The target was a DUF2383 domain-containing protein from Flavobacteriales.

Target sequence: MEYKIQIQILNSLLELNNDRIIIYTMVRNEIIYHDLKKTLTSCIQKSLLFKEQLKDERNRLVSQAKVNYKAKPNQEFFNIWLEINECLSLQKHRRINSLFNASENIFESTYTNTLKEDNLKHLSLKHKNLILKQKELLKAS

Starting minibinder sequence: MRRRRLGSSSDRRERRRRRKEFRKLFREYQRKIGEAIDSYARGKIDQDELQEELMDLWEEFKEKALELI

The two are predicted to dock like this:
């Protein structure tokens, strides 16, 4: 039972990073703004790193638990994704900066919420430190 | 040491191929989203059914897209 919650938390962040990689790849492919493309590339690279770190720890727990417990979809991130997709379809690229900022805020707040008391009591020290380190790297360019 | 253009061209060609496939996948996904929204607008499905369909389409797209990144 303890493994279930730990695996679900790691899977939640793993899926969040997968979503971020895909969405920002789509935005990067569709825009012409060089500075934003550079920023998106940095974000994608960070999420690729975060994904691998989370995947390694998730896989270790799954090996011990013999079961991979799925995370529930993140509705808030999905909703911002729908707005980004509409923006790209209508070529309203001026909105892209504000939607990118909203997406980053949701991404960071999800990390913050993962570290709140309800989840924190289920996390090992190793996993708490990993998640905190990933959150701090969001502030670095 | 200068790199030969052939090696650089090959790497750029592969990245270009992946981006082209990704855009193709994205356009198909956009089409399916439009069809789902149209079904909702015509009253064939309700709002909860639309939300579920959009989530399913996202998950299907995500699985394929991750293979191209």
């Amino acid at each position: 039972m303890e493994y279930k919650i730990q695996i679900q938390i790691l899977n939640s962040l793993l899926e969040l990073n997968n979503d971020r990689i895909i969405i920002y790849t789509m935005v990067r492919n569709e825009i012409i703004y060089h500075d934003l493309k550079k920023t998106l590339t940095s974000c994608i690279q960070k999420s690729l790193l975060f994904k691998e770190q989370l995947k390694d720890e998730r896989n270790r727990l799954v090996s011990q638990a013999k079961v991979n417990y799925k995370a529930k979809p993140n509705q808030e991130f999905f909703n911002i994704w729908l707005e980004i997709n509409e923006c790209l379809s209508l070529q309203k690229h001026r909105r892209i900066n504000s939607l990118f900022n909203a997406s980053e805020n949701i991404f960071e707040s999800t990390y913050t919420n993962t570290l709140k008391e309800d989840n924190l009591k289920h996390l090992s020290l190793k996993h708490k430190n990993l998640i905190l380190k990933q959150k701090e790297l969001l502030k670095a360019s | 040491m200068r790199r030969r253009r052939l090696g650089s061209s090959s790497d750029r060609r592969e990245r270009r191929r992946r981006r082209k496939e990704f855009r193709k996948l994205f356009r198909e996904y956009q089409r399916k989203i439009g069809e789902a929204i149209d079904s909702y607008a015509r009253g064939k499905i309700d709002q909860d059914e639309l939300q579920e369909e959009l989530m399913d389409l996202w998950e299907e797209f995500k699985e394929k897209a991750l293979e191209l990144i």

All complexes described here were modeled, and the binding outcomes were predicted from them rather than measured.

The first design, F26H/I33L, was a better predicted binder than the starting sequence and became the baseline. In the binder's first helix, F26 had rested against target M26 and L88. Histidine kept the M26 contact and hydrogen-bonded to target N85, while L33 made no stable contact and binder R27 lost its salt bridge to target E30. The new hydrogen bond may have helped, although neither substitution was tested alone.

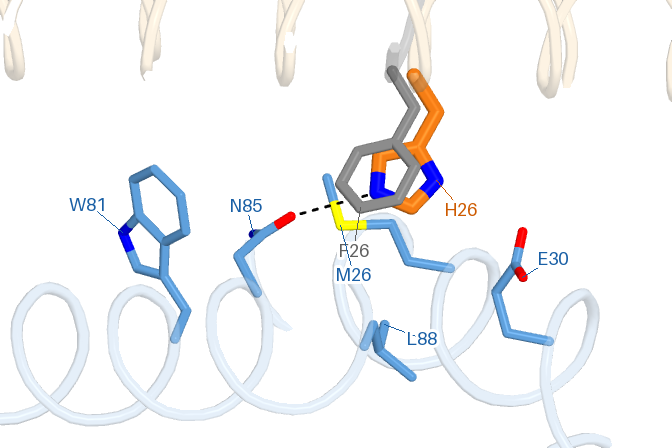
F26H near target M26, N85 and L88, with the old side chain in gray, the new in orange and target residues in blue. Dashes in these pictures mark polar contacts in a single prediction; the text goes by what most predictions agree on, which may be fewer bonds.

Y29I/F61Y/A65V/L66K was predicted to be deleterious. The original residues had covered a largely hydrophobic surface, binder Y29 touching target W81 and the other three converging on target I22. The variant could not be placed reliably. Added polarity or crowding around I22 was a plausible cause.

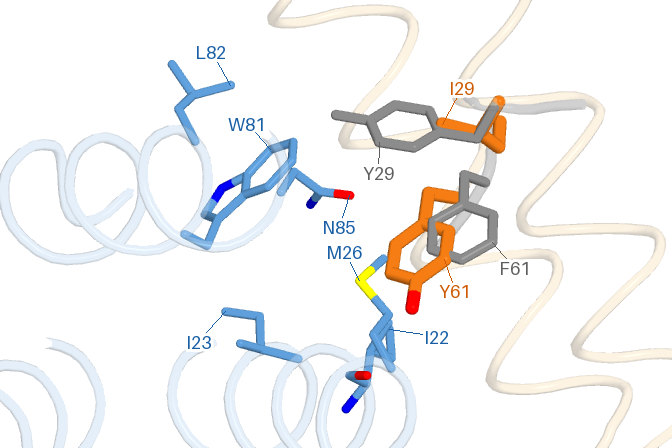
F61Y and Y29I overlaid on the baseline pose, near target I22, M26 and W81.

A65L alone gave a much poorer predicted binder. The alanine, in the binder's second helix, had set its methyl group against target I22, and with leucine no dependable pose emerged. The helices probably approached too closely here to admit a large side chain.

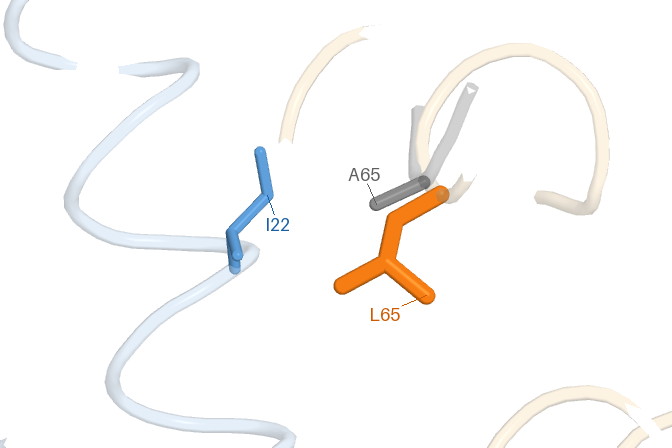
A65L beside target I22.

I69V was predicted to be beneficial and was carried forward. The binder's terminal residue kept its contacts with target I21 and T25 but no longer reached I22. Elsewhere, binder R23 gained a hydrogen bond to the backbone of target N29, and binder K62 shifted from target I22 to N18. Removing one carbon may have let the binder settle more favorably.

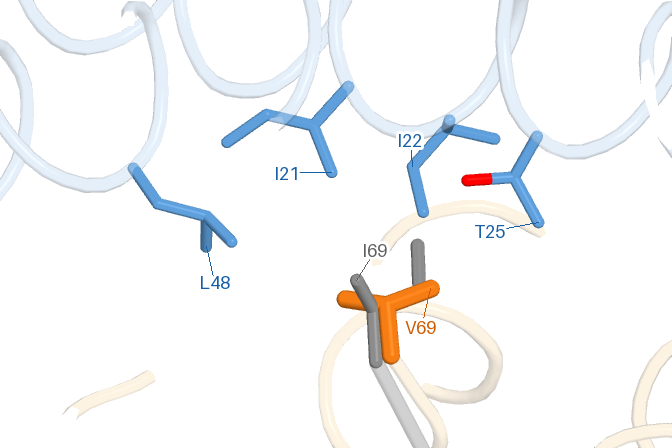
I69V with target I21, I22 and T25.

With M1S/K32L/Q47A/E59M, the design became a much better predicted binder, and all four substitutions entered the baseline. Binder E59 had held a negative charge near target E15, whereas methionine lay against target P73. S1, L32 and A47 made no persistent contacts. Binder L33 now reached target W81 and N85, and binder L54 reached target L82, although binder W58 lost a hydrogen bond to target D19. Exchanging repulsion for nonpolar contact was the likeliest explanation, but E59M was not isolated.

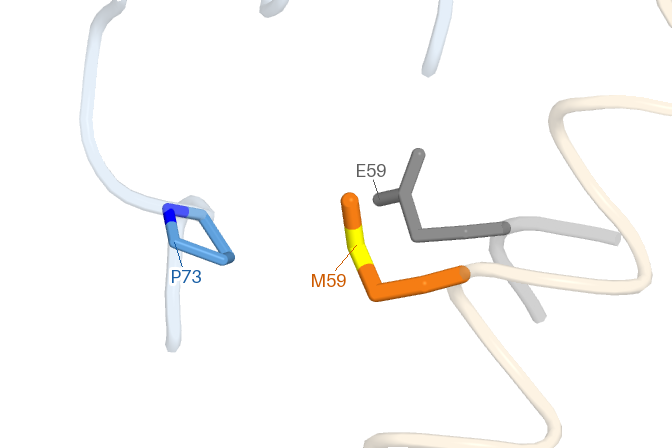
E59M beside target P73.

R23K/Q30N/L54K/M55A was predicted to be strongly deleterious. In the baseline, binder L54 and M55 had together covered target P73, F78 and L82, while binder R23 bonded to target N29. No reliable complex was obtained, perhaps because that hydrophobic patch now faced a charged lysine and a much shorter alanine.

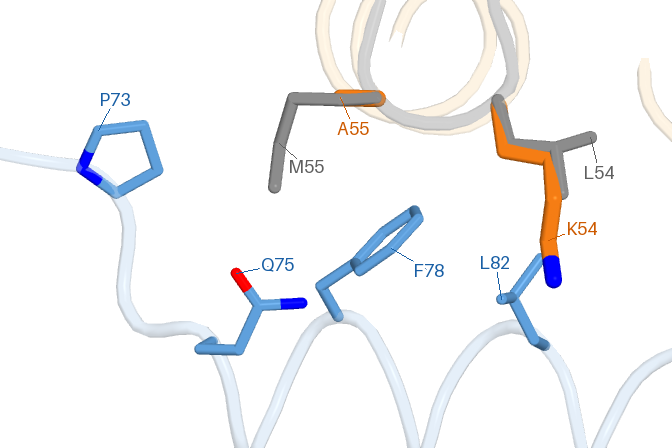
M55A and L54K overlaid on the baseline pose, near target P73, F78 and L82.

H26K/L54F/W58F/L66F yielded a far poorer predicted binder. It adopted a different pose, in which K26 and F54 had no lasting contact with the target. Binder F66 took over the site that W58 had filled among target D19, I22, I23, F78 and W81, and binder F58 moved to target P73, Q75 and F78. This suggested that the tryptophan helped fix the alignment of the helices, though any of the four changes could have contributed.

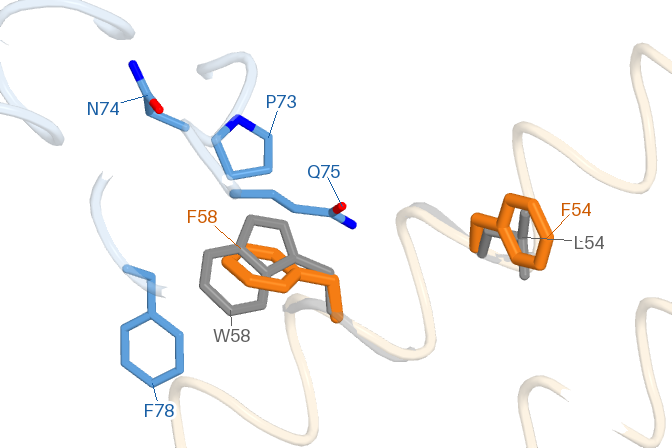
W58F and L54F near target P73, Q75 and F78, with the old binder overlaid on the new pose.

The single substitution Q51D was predicted to be highly deleterious. Binder Q51, in the second helix, had only grazed target Q75 and F78, yet the variant lacked a credible pose. A carboxylate may have been costly to shield from water beside F78, but such slight contacts did not explain the size of the effect.

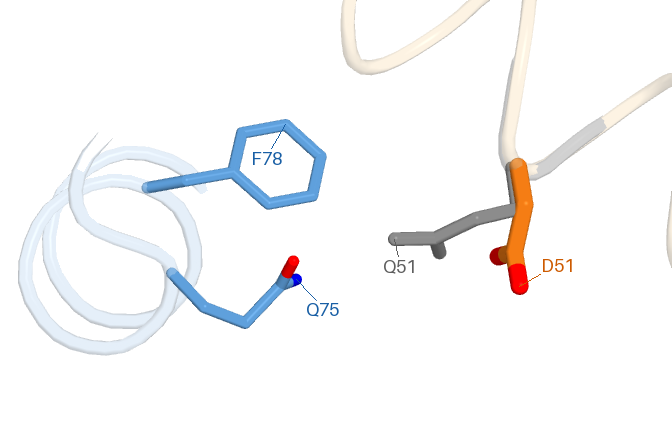
Q51D overlaid on the baseline pose, beside target Q75 and F78.

L57F/K62Q was predicted to be neutral and was not retained. Either residue at binder position 57 merely brushed target W81. Glutamine replaced the salt bridges from binder K62 to target E15 and D19 with a hydrogen bond to D19, while binder R27 paired with target E30 again. The lysine's charge therefore seemed either dispensable or compensated for.

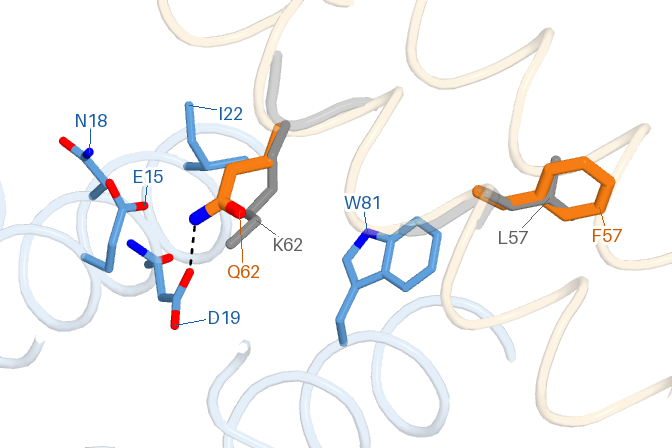
K62Q and L57F with target E15, D19 and W81.

On its own, L54K produced a much poorer predicted binder. The leucine had nestled against target F78 and L82, and the lysine variant could not be positioned with confidence. These nonpolar residues offered nothing to stabilize a charge, and this substitution could by itself have accounted for the earlier result with R23K/Q30N/L54K/M55A.

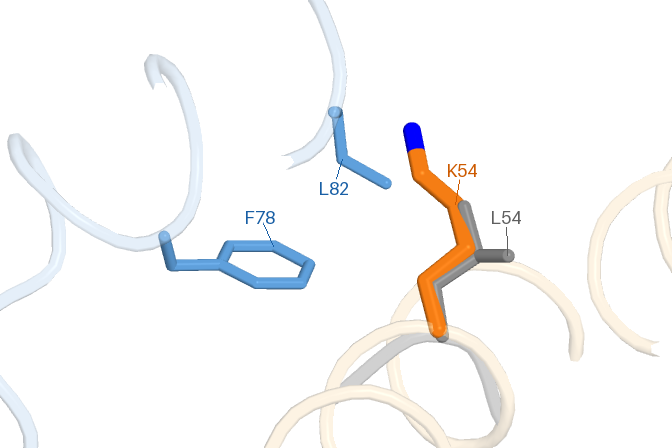
L54K overlaid on the baseline pose, beside target F78 and L82.

The combination R23K/H26F/M59E/A65G was predicted to be deleterious. Binder K23 still touched target N29 but lacked the backbone hydrogen bond, and binder F26 traded the bond to target N85 for contact with E30 and L88. Binder E59 again sat near the like charge of target E15, while G65 scarcely reached target I22. The result was consistent with useful roles for H26 and M59, without separating them.

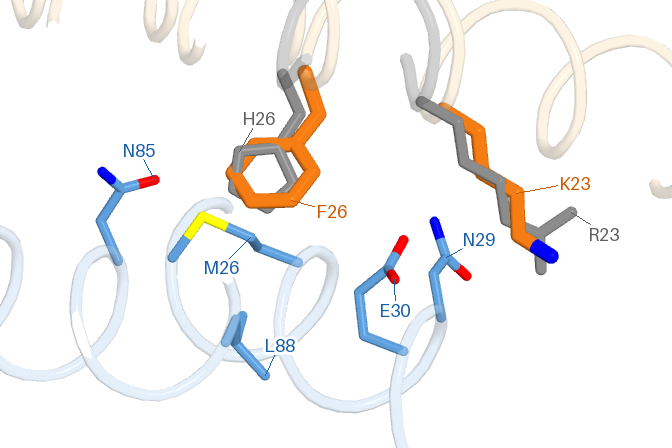
H26F and R23K with target N29, E30, N85 and L88.

Y29T/E35K made a better predicted binder and became the baseline. Binder Y29 had by this stage lost steady contact with the target, whereas the smaller threonine fitted against target W81. Binder H26 also gained contact with target E30. Position 35 engaged the target in neither form, which pointed to improved packing along the first helix, although an effect of the charge reversal could not be excluded.

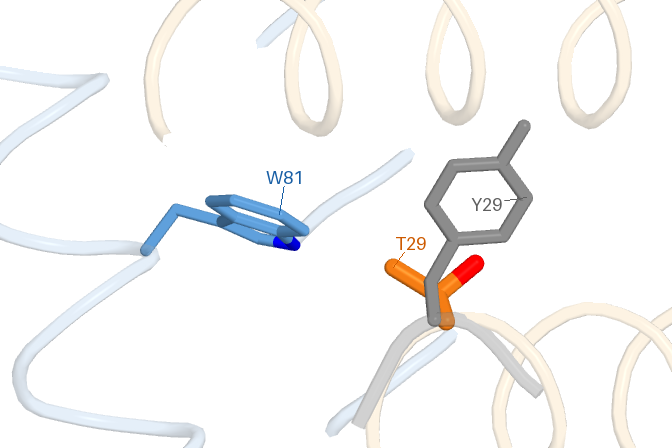
Y29T beside target W81.

R2E/A41K/A47K/A65G left predicted binding about the same, and the baseline was kept. Binder positions 2, 41 and 47 had no consistent target partners before or after. Glycine gave up most of the alanine's contact with target I22, but binder F22 and W58 closed onto that residue, possibly compensating. Position 65 thus appeared to tolerate shrinking better than enlargement.

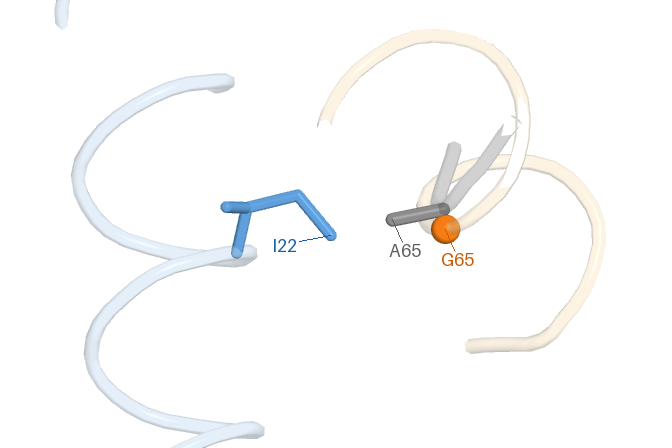
A65G beside target I22.

Tested separately, R2E was predicted to be neutral and was set aside. Neither side chain, in the binder's N-terminal loop, engaged the target stably, which presumably made the charge there unimportant.

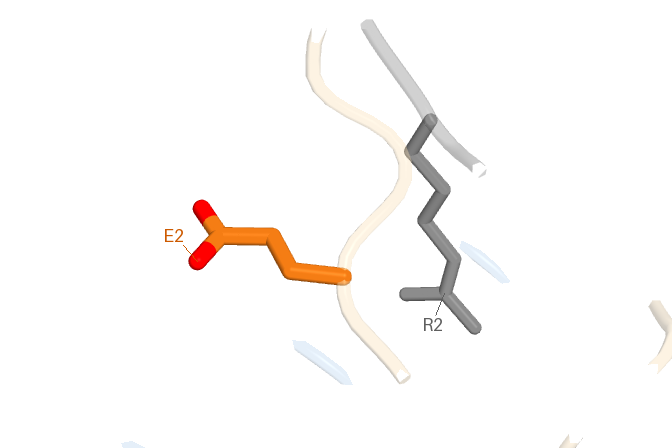
R2E with the old binder overlaid on the new pose and no target residue close enough to draw.

F22H/R23Q/Q51Y/M55T resulted in a poorer predicted binder. Binder H22 and Y51 formed hydrogen bonds to target N29 and Q75, respectively, and the tyrosine also lay against target F78. However, position 22 lost target T25, Q23 lacked the backbone bond to N29, and T55 left target P73 and only skimmed F78. Binder M59 and A65 also lost their packing. The new interactions apparently did not repay these losses.

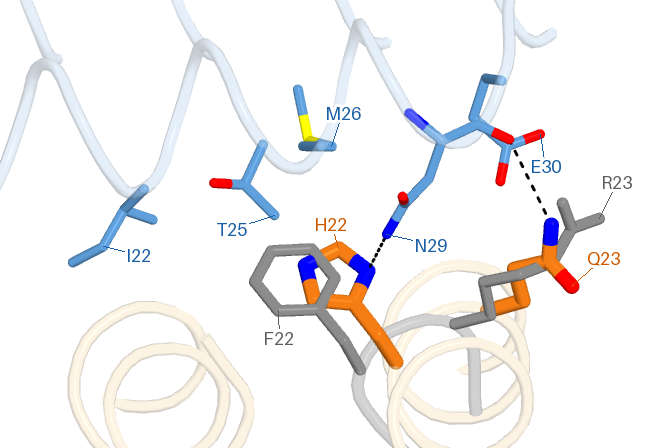
F22H and R23Q with target T25, M26, N29 and E30.

For V69L, the predicted effect was neutral, and valine was retained. Leucine kept the contact with target T25 and exchanged I21 for I22, seemingly an even trade between neighboring hydrophobic partners.

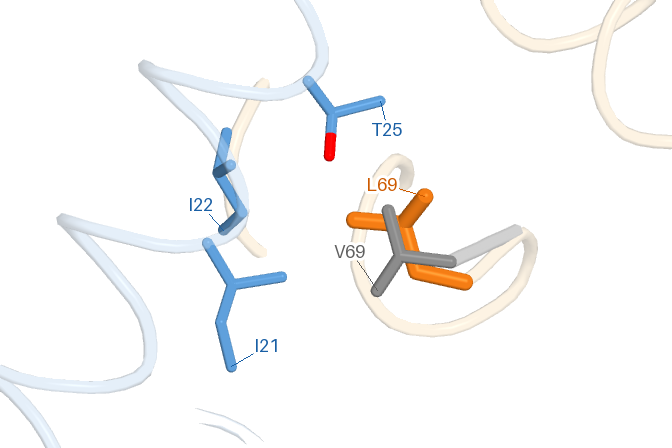
V69L with target I21, I22 and T25.

The best design overall carried M1S/F26H/Y29T/K32L/I33L/E35K/Q47A/E59M/I69V. It was a much better predicted binder than the starting sequence, and its interface was modeled with confidence.

Final sequence: SRRRRLGSSSDRRERRRRRKEFRKLHRETQRLLGKAIDSYARGKIDADELQEELMDLWMEFKEKALELV

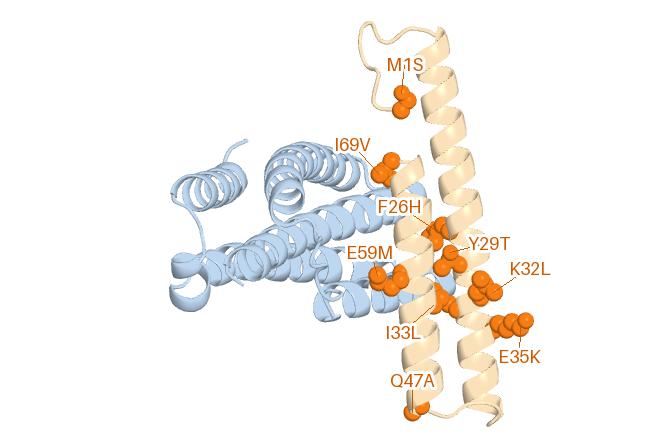
The final complex, with the target in pale blue, the binder in pale orange and side chains that differ from the start as orange spheres.

Taken together, the predictions favored a hydrophobic interface bordered by polar contacts. On the binder's second helix, this meant a large aromatic, W58, against target I23, F78 and W81, and nonpolar L54, M55 and M59 over the target patch of P73, F78 and L82. Binder F61, L66 and a small residue at 65 surrounded target I22, with valine or leucine at 69 beside target T25. On the first helix, the favored designs placed F22 against target T25 and M26, and T29 and L33 against target W81, while R23 and H26 hydrogen-bonded to target N29 and N85. Salt bridges from binder R27 and K62 were present but seemed less critical. The predictions argued most clearly against lysine at binder position 54, aspartate at 51 and a bulky residue at 65. On the evidence of combined substitutions only, they also disfavored an acidic residue at 59, shorter side chains at 55 and replacement of W58.